Substitutions in a nanobody against an Arenibacter nicotinate-nucleotide adenylyltransferase

The target was a nicotinate-nucleotide adenylyltransferase from Arenibacter, or possibly one domain of it. The site lay mostly on beta strands, where lysines and arginines mingle with exposed isoleucines.

Target sequence: MKKSFILIALMGFISIGFSQTNGNKEDNHDEHSNAFELEGVTISPISNLVYHNMVSNEATPEFVQNLQKEVANYDVTEDPNFDGNYDDYKVIFSQTNGRIIATYDAEGKVLSTIEKFKNVTPPNSVRDEIYKQYPDWIIQKDIYRVTYFKDKGVNKTYQVQVQNGNSKKNLRVDYTGEIH

Starting nanobody: DVQLVESGGGLVQPGGSLRLSCAASGFTFSIAAMGWFRQAPGKEREFIGAITWVFNKTYYAISERGRFTISRDNSKNTLYLQMNSLRPEDTAVYYCAADENLEGGYDDDFPYVYWGQGTLVTVSS

Computed backbone of the complex, before any changes:
Amino acid sequence: MKKSFILIALMGFISIGFSQTNGNKEDNHDEHSNAFELEGVTISPISNLVYHNMVSNEATPEFVQNLQKEVANYDVTEDPNFDGNYDDYKVIFSQTNGRIIATYDAEGKVLSTIEKFKNVTPPNSVRDEIYKQYPDWIIQKDIYRVTYFKDKGVNKTYQVQVQNGNSKKNLRVDYTGEIH
Amino acid sequence: DVQLVESGGGLVQPGGSLRLSCAASGFTFSIAAMGWFRQAPGKEREFIGAITWVFNKTYYAISERGRFTISRDNSKNTLYLQMNSLRPEDTAVYYCAADENLEGGYDDDFPYVYWGQGTLVTVSS
Repeated sequence: MKKSFILIALMGFISIGFSQTNGNKEDNHDEHSNAFELEGVTISPISNLVYHNMVSNEATPEFVQNLQKEVANYDVTEDPNFDGNYDDYKVIFSQTNGRIIATYDAEGKVLSTIEKFKNVTPPNSVRDEIYKQYPDWIIQKDIYRVTYFKDKGVNKTYQVQVQNGNSKKNLRVDYTGEIH
Repeated sequence: DVQLVESGGGLVQPGGSLRLSCAASGFTFSIAAMGWFRQAPGKEREFIGAITWVFNKTYYAISERGRFTISRDNSKNTLYLQMNSLRPEDTAVYYCAADENLEGGYDDDFPYVYWGQGTLVTVSS
């Protein structure tokens, strides 16, 4: 039986909840403010370097890179709710335009992430390909998605909504610029 | 991999009720955000309502006026839509949608990644 424990780390306010497989314990709704600036210890060495190196993308805004660094530096073994008895620990990192669900093993190694970032402004390679196929359309909004699996690698894609007058179209563009 | 399968559609008289189900697999249901949409023939897809995993908050389109209720059962990986006081204009294909990592965008189909095939609801005498 695989047991997962879920923690919530919200930027600006922390709601740490946990749920066992079919467990009935109350979510830990006690607020623990982890406003990113209030910790003052973010200069620590990055402890999940493989994760960090795989997901890094210099073309992304600072808020993306900062949230990914938070995941890489988070020590799940120091969480007040950590007991070491689960096969993995899911931690939710959230802020205004970004959310990462990170899965850690009991030793604090990142096993996987599912990441979503709104309004990152796609890089030129992605935008140029979109405008090539939709020359009179305007990019209205975007979502940058990253999935990371320790044993399978990383996937990075852009969801982009384009608009021309009253017409809207939702596009999915991979890191090579290919529109799906 | 990921599947969303709607069921419970059919023919119903005006004023009647239906309960739709969306069976989900291939992702962590208990942390997903999920929504219901519908599309009548010749019209654009329309938001009905959504439920978030954090605190199980529900959001509804203003036009529903309390006739519809969204709920979910994490132990069965199933999302529900209870529809009451049905009207002919509720006739549409009803879709469930999901994203494993979603806060916000509840009234917009843009952020939802996974979609079901739909179930037809016909309200007619």

Residues are numbered sequentially along each chain, without an antibody scheme. All structures and changes in binding were computed, and none was measured at the bench.

The starting nanobody relied mainly on CDR3. Its Asp99, Glu103 and Asp108 formed salt bridges, its Asn101 hydrogen-bonded to the target's backbone, and its Phe110 lay across neighbouring strands.

In the first design, when Glu103 to Tyr was made in CDR3, predicted binding went up sharply. The glutamate had formed a salt bridge with target Arg99. The tyrosine gave that up, but lay against target Asn97, Gly98, Arg99, Lys116 and Lys118 and hydrogen-bonded to the backbone of the first two. A broad ring with a polar tip apparently suited this junction of loop and strand better than a lone charge pair. This design became the template for further changes.

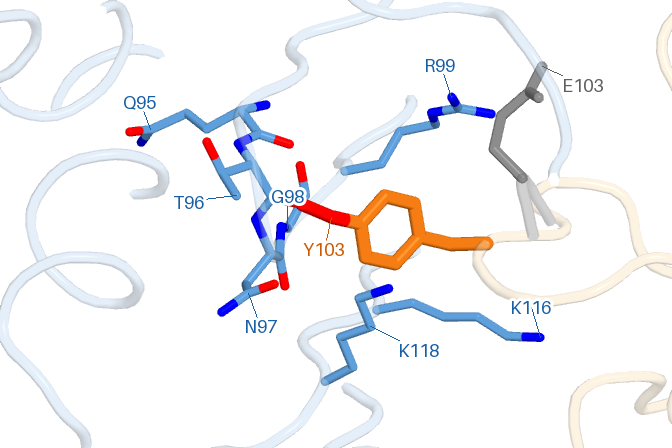
Glu103 to Tyr, with the old side chain gray, the new one orange, and target residues including Asn97, Gly98, Arg99 and Lys118 blue. Each close-up shows one of several predicted models, with close polar atoms joined by dashes; some don't hold up in repeat predictions, and the text doesn't count them.

Leu102 to Lys with Tyr103 to Gln, both in CDR3, seemed to hurt predicted binding badly. The leucine had bonded to target Arg99 through its backbone, beside the well-packed tyrosine. The variant could not be placed reliably. Losing the ring and adding positive charge near a basic surface were both plausible causes, and the template stood.

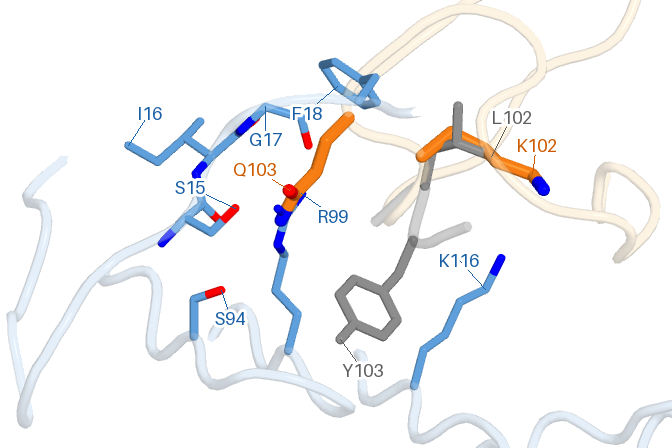
Leu102 to Lys and Tyr103 to Gln, laid onto the template's pose near target Arg99 and Lys116.

As I read it, Thr28 to Tyr in CDR1 was a large loss for modelled binding. The threonine had only grazed target Lys90, and the variant had no trustworthy pose, so the contacts did not explain the result.

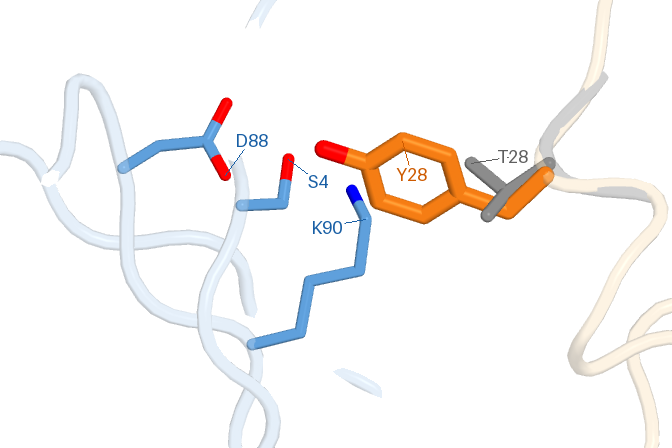
Thr28 to Tyr, superposed on the template's pose beside target Ser4, Asp88 and Lys90.

The design combining Asn101 to Val and Asp108 to Thr in CDR3 was predicted to bind far less strongly than the template. The asparagine had hydrogen-bonded to the backbone of target Arg99 and Ile114, and the aspartate had paired with target Lys141. Valine has no polar group and threonine no charge, so either could have been responsible. No convincing complex emerged.

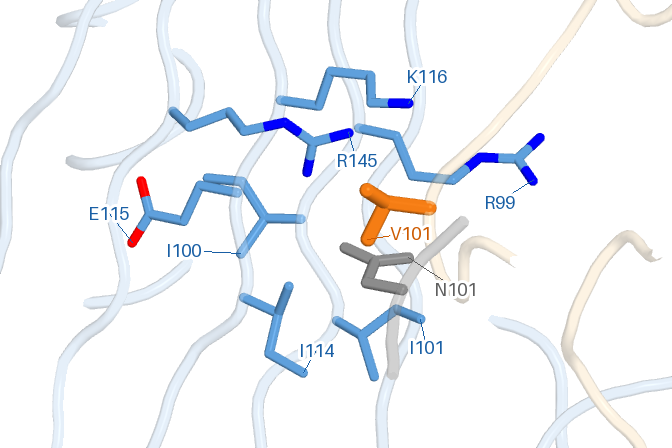
Asn101 to Val among target Arg99, Ile101, Ile114 and Lys116.

With Phe110 to Asn in CDR3, expected binding went down steeply. The ring had covered target Lys141 to Ile143, Gln159 to Gln161, and Asn170. The variant's position was uncertain, but a small amide was probably a poor match for the isoleucine and the aliphatic stems around it.

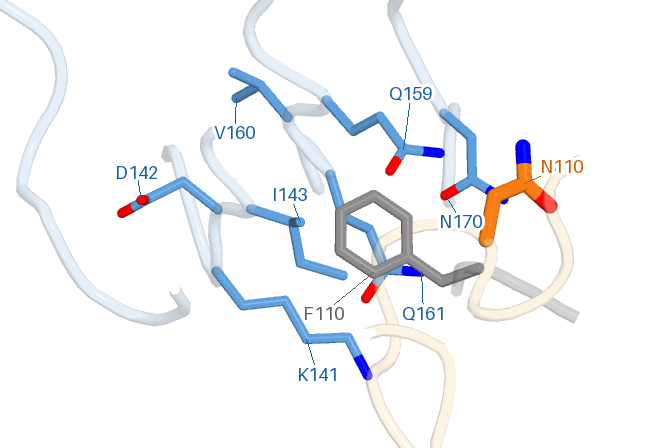
Phe110 to Asn, laid onto the template's pose against target Lys141, Ile143, Gln159 and Asn170.

Asn101 to Asp appeared to do serious harm to computed binding. The aspartate rested against target Lys116 without the asparagine's bonds to the backbone of target Arg99 and Ile114, and binder Tyr103 lost its bond to target Asn97. Aspartate has nearly the shape of asparagine but cannot donate a side-chain hydrogen bond, which suggested that a donor mattered more here than a negative charge.

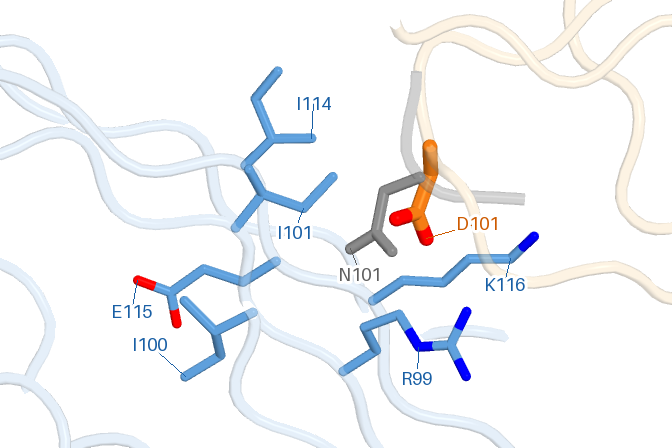
Asn101 to Asp with target Arg99, Ile114 and Lys116.

To my eye, Val113 to Tyr, late in CDR3, was a major predicted loss. The valine had sat against target Arg145, a salt-bridge partner of binder Asp99. A large ring may have crowded that arrangement, though there was no dependable pose in which to check.

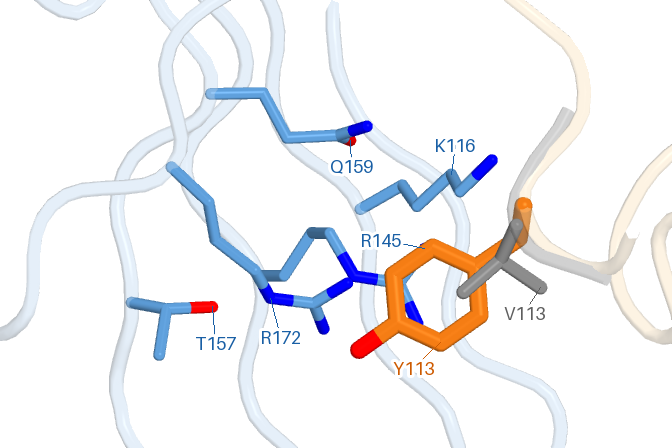
Val113 to Tyr, superposed on the template's pose near target Lys116, Arg145 and Gln159.

It seemed from the prediction that the Phe110 to Tyr variant bound much less strongly than the template. Only a hydroxyl had been added to the ring lying over target Ile143 and Gln159, yet the nanobody could no longer be placed with confidence. Taken with the asparagine result, this suggested a patch intolerant of polar groups, and perhaps of extra length.

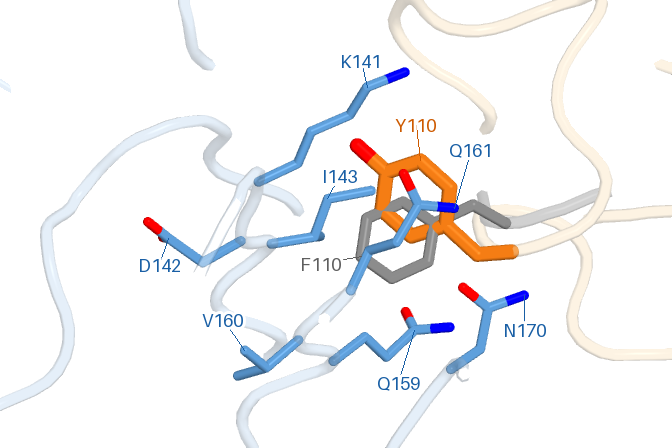
Phe110 to Tyr beside target Lys141, Ile143, Gln159 and Gln161.

When Pro111 to Gly was made in CDR3, modelled binding went up. In the template, the proline's backbone had hydrogen-bonded to target Lys116, whereas the glycine's reached both Lys116 and Arg145. Binder Phe29 also gained contact with target Ile114. Removing the proline ring probably let the loop settle more comfortably. This design, carrying Tyr103 and Gly111, became the template.

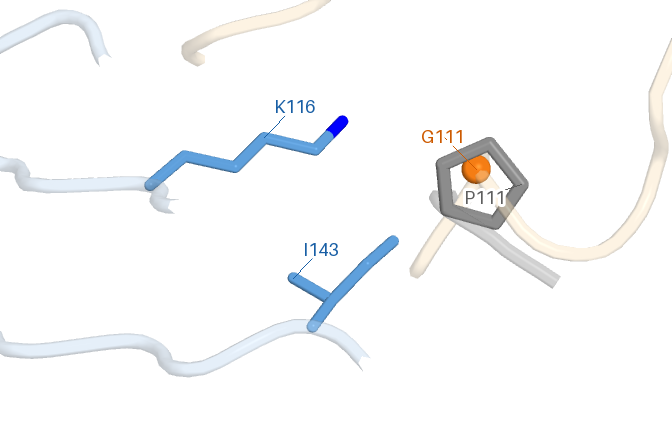
Pro111 to Gly near target Lys116 and Ile143.

Phe29 to Leu in CDR1, together with Phe110 to Glu, looked very damaging to predicted binding. Phe29 had touched target Lys90, Ile101 and Ile114, while Phe110 had covered the patch around target Ile143. I suspected the glutamate, given the other polar residues tried there, but with two changes and no reliable pose that remained a guess.

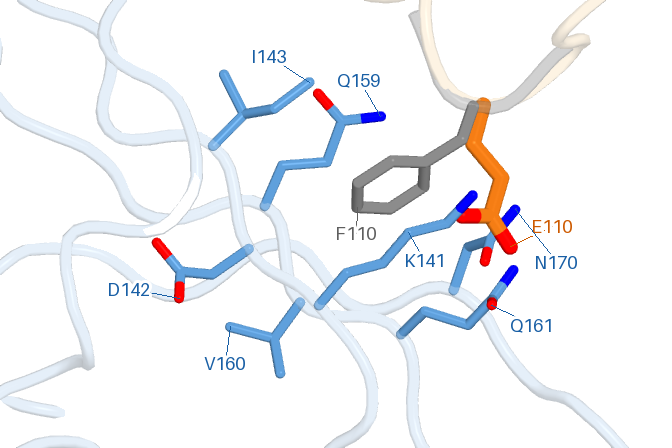
Phe110 to Glu, laid onto the template's pose by target Lys141, Ile143 and Gln159.

The way I saw it, Phe29 to Asn was a non-event for computed binding. The asparagine kept the contact with target Ile114 and let go of Lys90 and Ile101, so the ring appeared dispensable. The template retained Phe29.

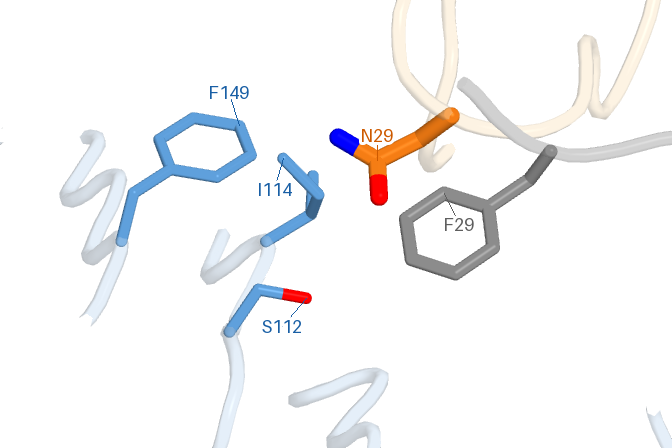
Phe29 to Asn, with the old binder laid onto the new pose, near target Ser112, Ile114 and Phe149.

The design with Leu102 to Phe and Gly111 to Arg was expected to bind far more weakly than the template. Both positions kept their backbone hydrogen bonds, but the arginine put a positive charge close to target Lys118. Binder Tyr103 also lost its packing against target Asn97 and Gly98 and its bond to the backbone of Lys116. Charge repulsion, a bulky neighbour disturbing the tyrosine, or both could account for this.

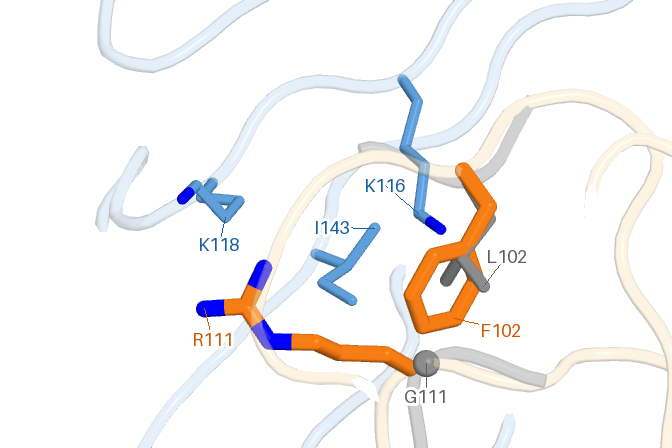
Gly111 to Arg and Leu102 to Phe, with target Lys116, Lys118 and Ile143.

When Phe110 to Leu and Gly111 to Glu were made together, predicted binding rose. The leucine covered less than the ring had and lost a backbone bond to target Gln159, but still lay against target Lys141, Ile143, Gln159 and Asn170. The glutamate kept the glycine's backbone bonds and added salt bridges to target Lys116 and Lys118, while binder Asp109 gained a hydrogen bond to target Asn170. Charge pairing was an attractive explanation, although neither substitution was tested alone. Both passed into the template.

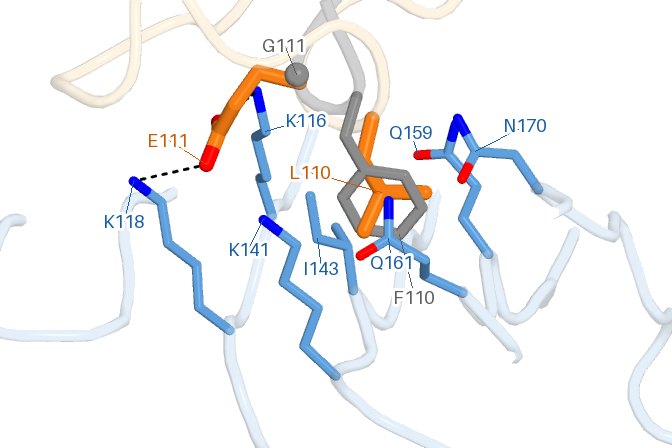
Phe110 to Leu and Gly111 to Glu among target Lys116, Lys118, Lys141 and Ile143.

Glu100 to Phe in CDR3 seemed to hurt modelled binding. The glutamate had leaned on target Ile114, and the ring reached both Ile114 and Ile101, while binder Asn101 and Tyr103 picked up contacts too. Those gains did not explain the decline, though giving up a negative charge near so basic a surface may have contributed.

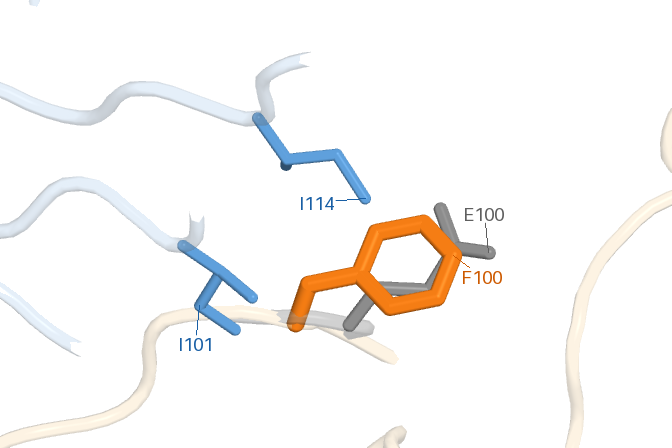
Glu100 to Phe against target Ile101 and Ile114.

I read Leu102 to Asn with Glu111 to Ala as a heavy loss for predicted binding. Binder position 102 hardly met the target before or after. The alanine kept the backbone bonds but lost the salt bridges to target Lys116 and Lys118, and binder Tyr103 lost its backbone bond to that same Lys118. This fitted a role for the carboxylate, but Leu102 might also have been shaping the loop.

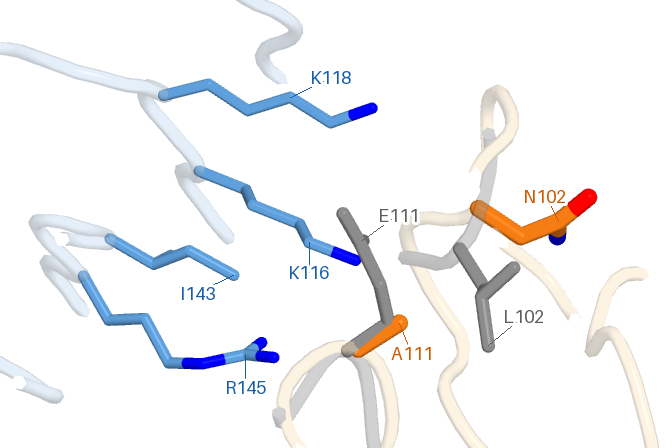
Glu111 to Ala and Leu102 to Asn, with target Lys116, Lys118 and Arg145.

The Asn101 to Val variant, this time a single substitution, appeared in the model to bind less strongly than the template. Valine fitted against target Arg99, Ile101, Ile114 and Lys116 but made none of the asparagine's hydrogen bonds, and nearby contacts shifted in both directions. As with aspartate, the likely cost was the missing amide.

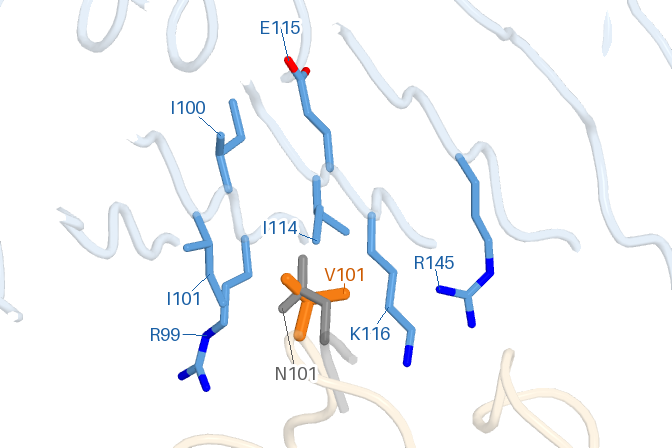
Asn101 to Val beside target Arg99, Ile101, Ile114 and Lys116.

With Tyr103 to Leu, computed binding went down. Leucine touched the same target residues as the tyrosine, but the hydrogen bonds to target Asn97, Arg99, Lys116 and Lys118 were gone. Hydrophobic bulk evidently supplied only part of what the tyrosine offered.

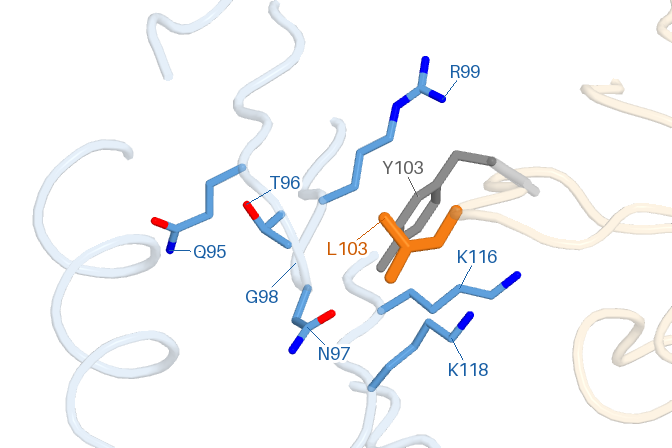
Tyr103 to Leu among target Asn97, Gly98, Arg99, Lys116 and Lys118.

Gly104 to Tyr in CDR3 seemed to weaken predicted binding. The glycine had just brushed target Lys118, and the new tyrosine both packed against it and hydrogen-bonded to it. However, binder Tyr103 came away from target Asn97 and Gly98, so the new contact was probably made at the expense of a more useful one. The template was kept.

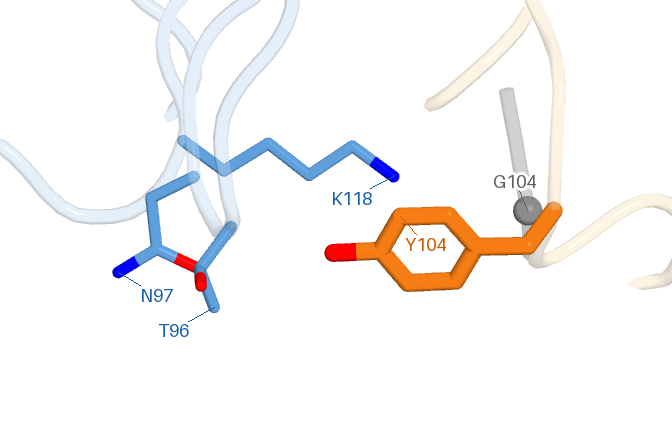
Gly104 to Tyr near target Thr96, Asn97 and Lys118.

The best design overall carried Glu103 to Tyr, Phe110 to Leu and Pro111 to Glu, the last by way of glycine. It was predicted to bind far better than the start, and its interface was modelled with confidence.

Final nanobody: DVQLVESGGGLVQPGGSLRLSCAASGFTFSIAAMGWFRQAPGKEREFIGAITWVFNKTYYAISERGRFTISRDNSKNTLYLQMNSLRPEDTAVYYCAADENLYGGYDDDLEYVYWGQGTLVTVSS

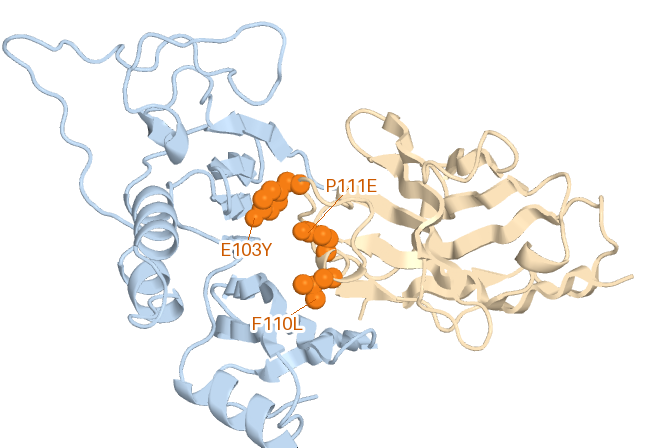
The whole final complex, with the target pale blue, the nanobody pale orange and the side chains that differ from the start as orange spheres.

Taken together, the predictions favoured an acidic CDR3 spread across the target's basic strands. In the final model, binder Asp99 paired with target Lys116 and Arg145, binder Asp108 with target Lys141, and binder Glu111 with target Lys116 and Lys118. Charge was not the answer everywhere, since the side chains preferred at binder positions 101 and 103 were neutral ones that bonded to the target's backbone: asparagine with its amide, and tyrosine with its ring and hydroxyl. Binder position 110 did best with a purely hydrophobic side chain, phenylalanine or leucine, over target Ile143. CDR1 added packing around target Ile114 and Phe149, though it did not seem to need the ring of Phe29.

The predictions went against polar side chains at binder position 110, proline at 111, and the aromatic replacements tried at 28, 100, 104 and 113, even where these added contacts. They also counselled against arginine or alanine at 111 and against replacing Leu102, with the caution that those changes were only ever seen in pairs.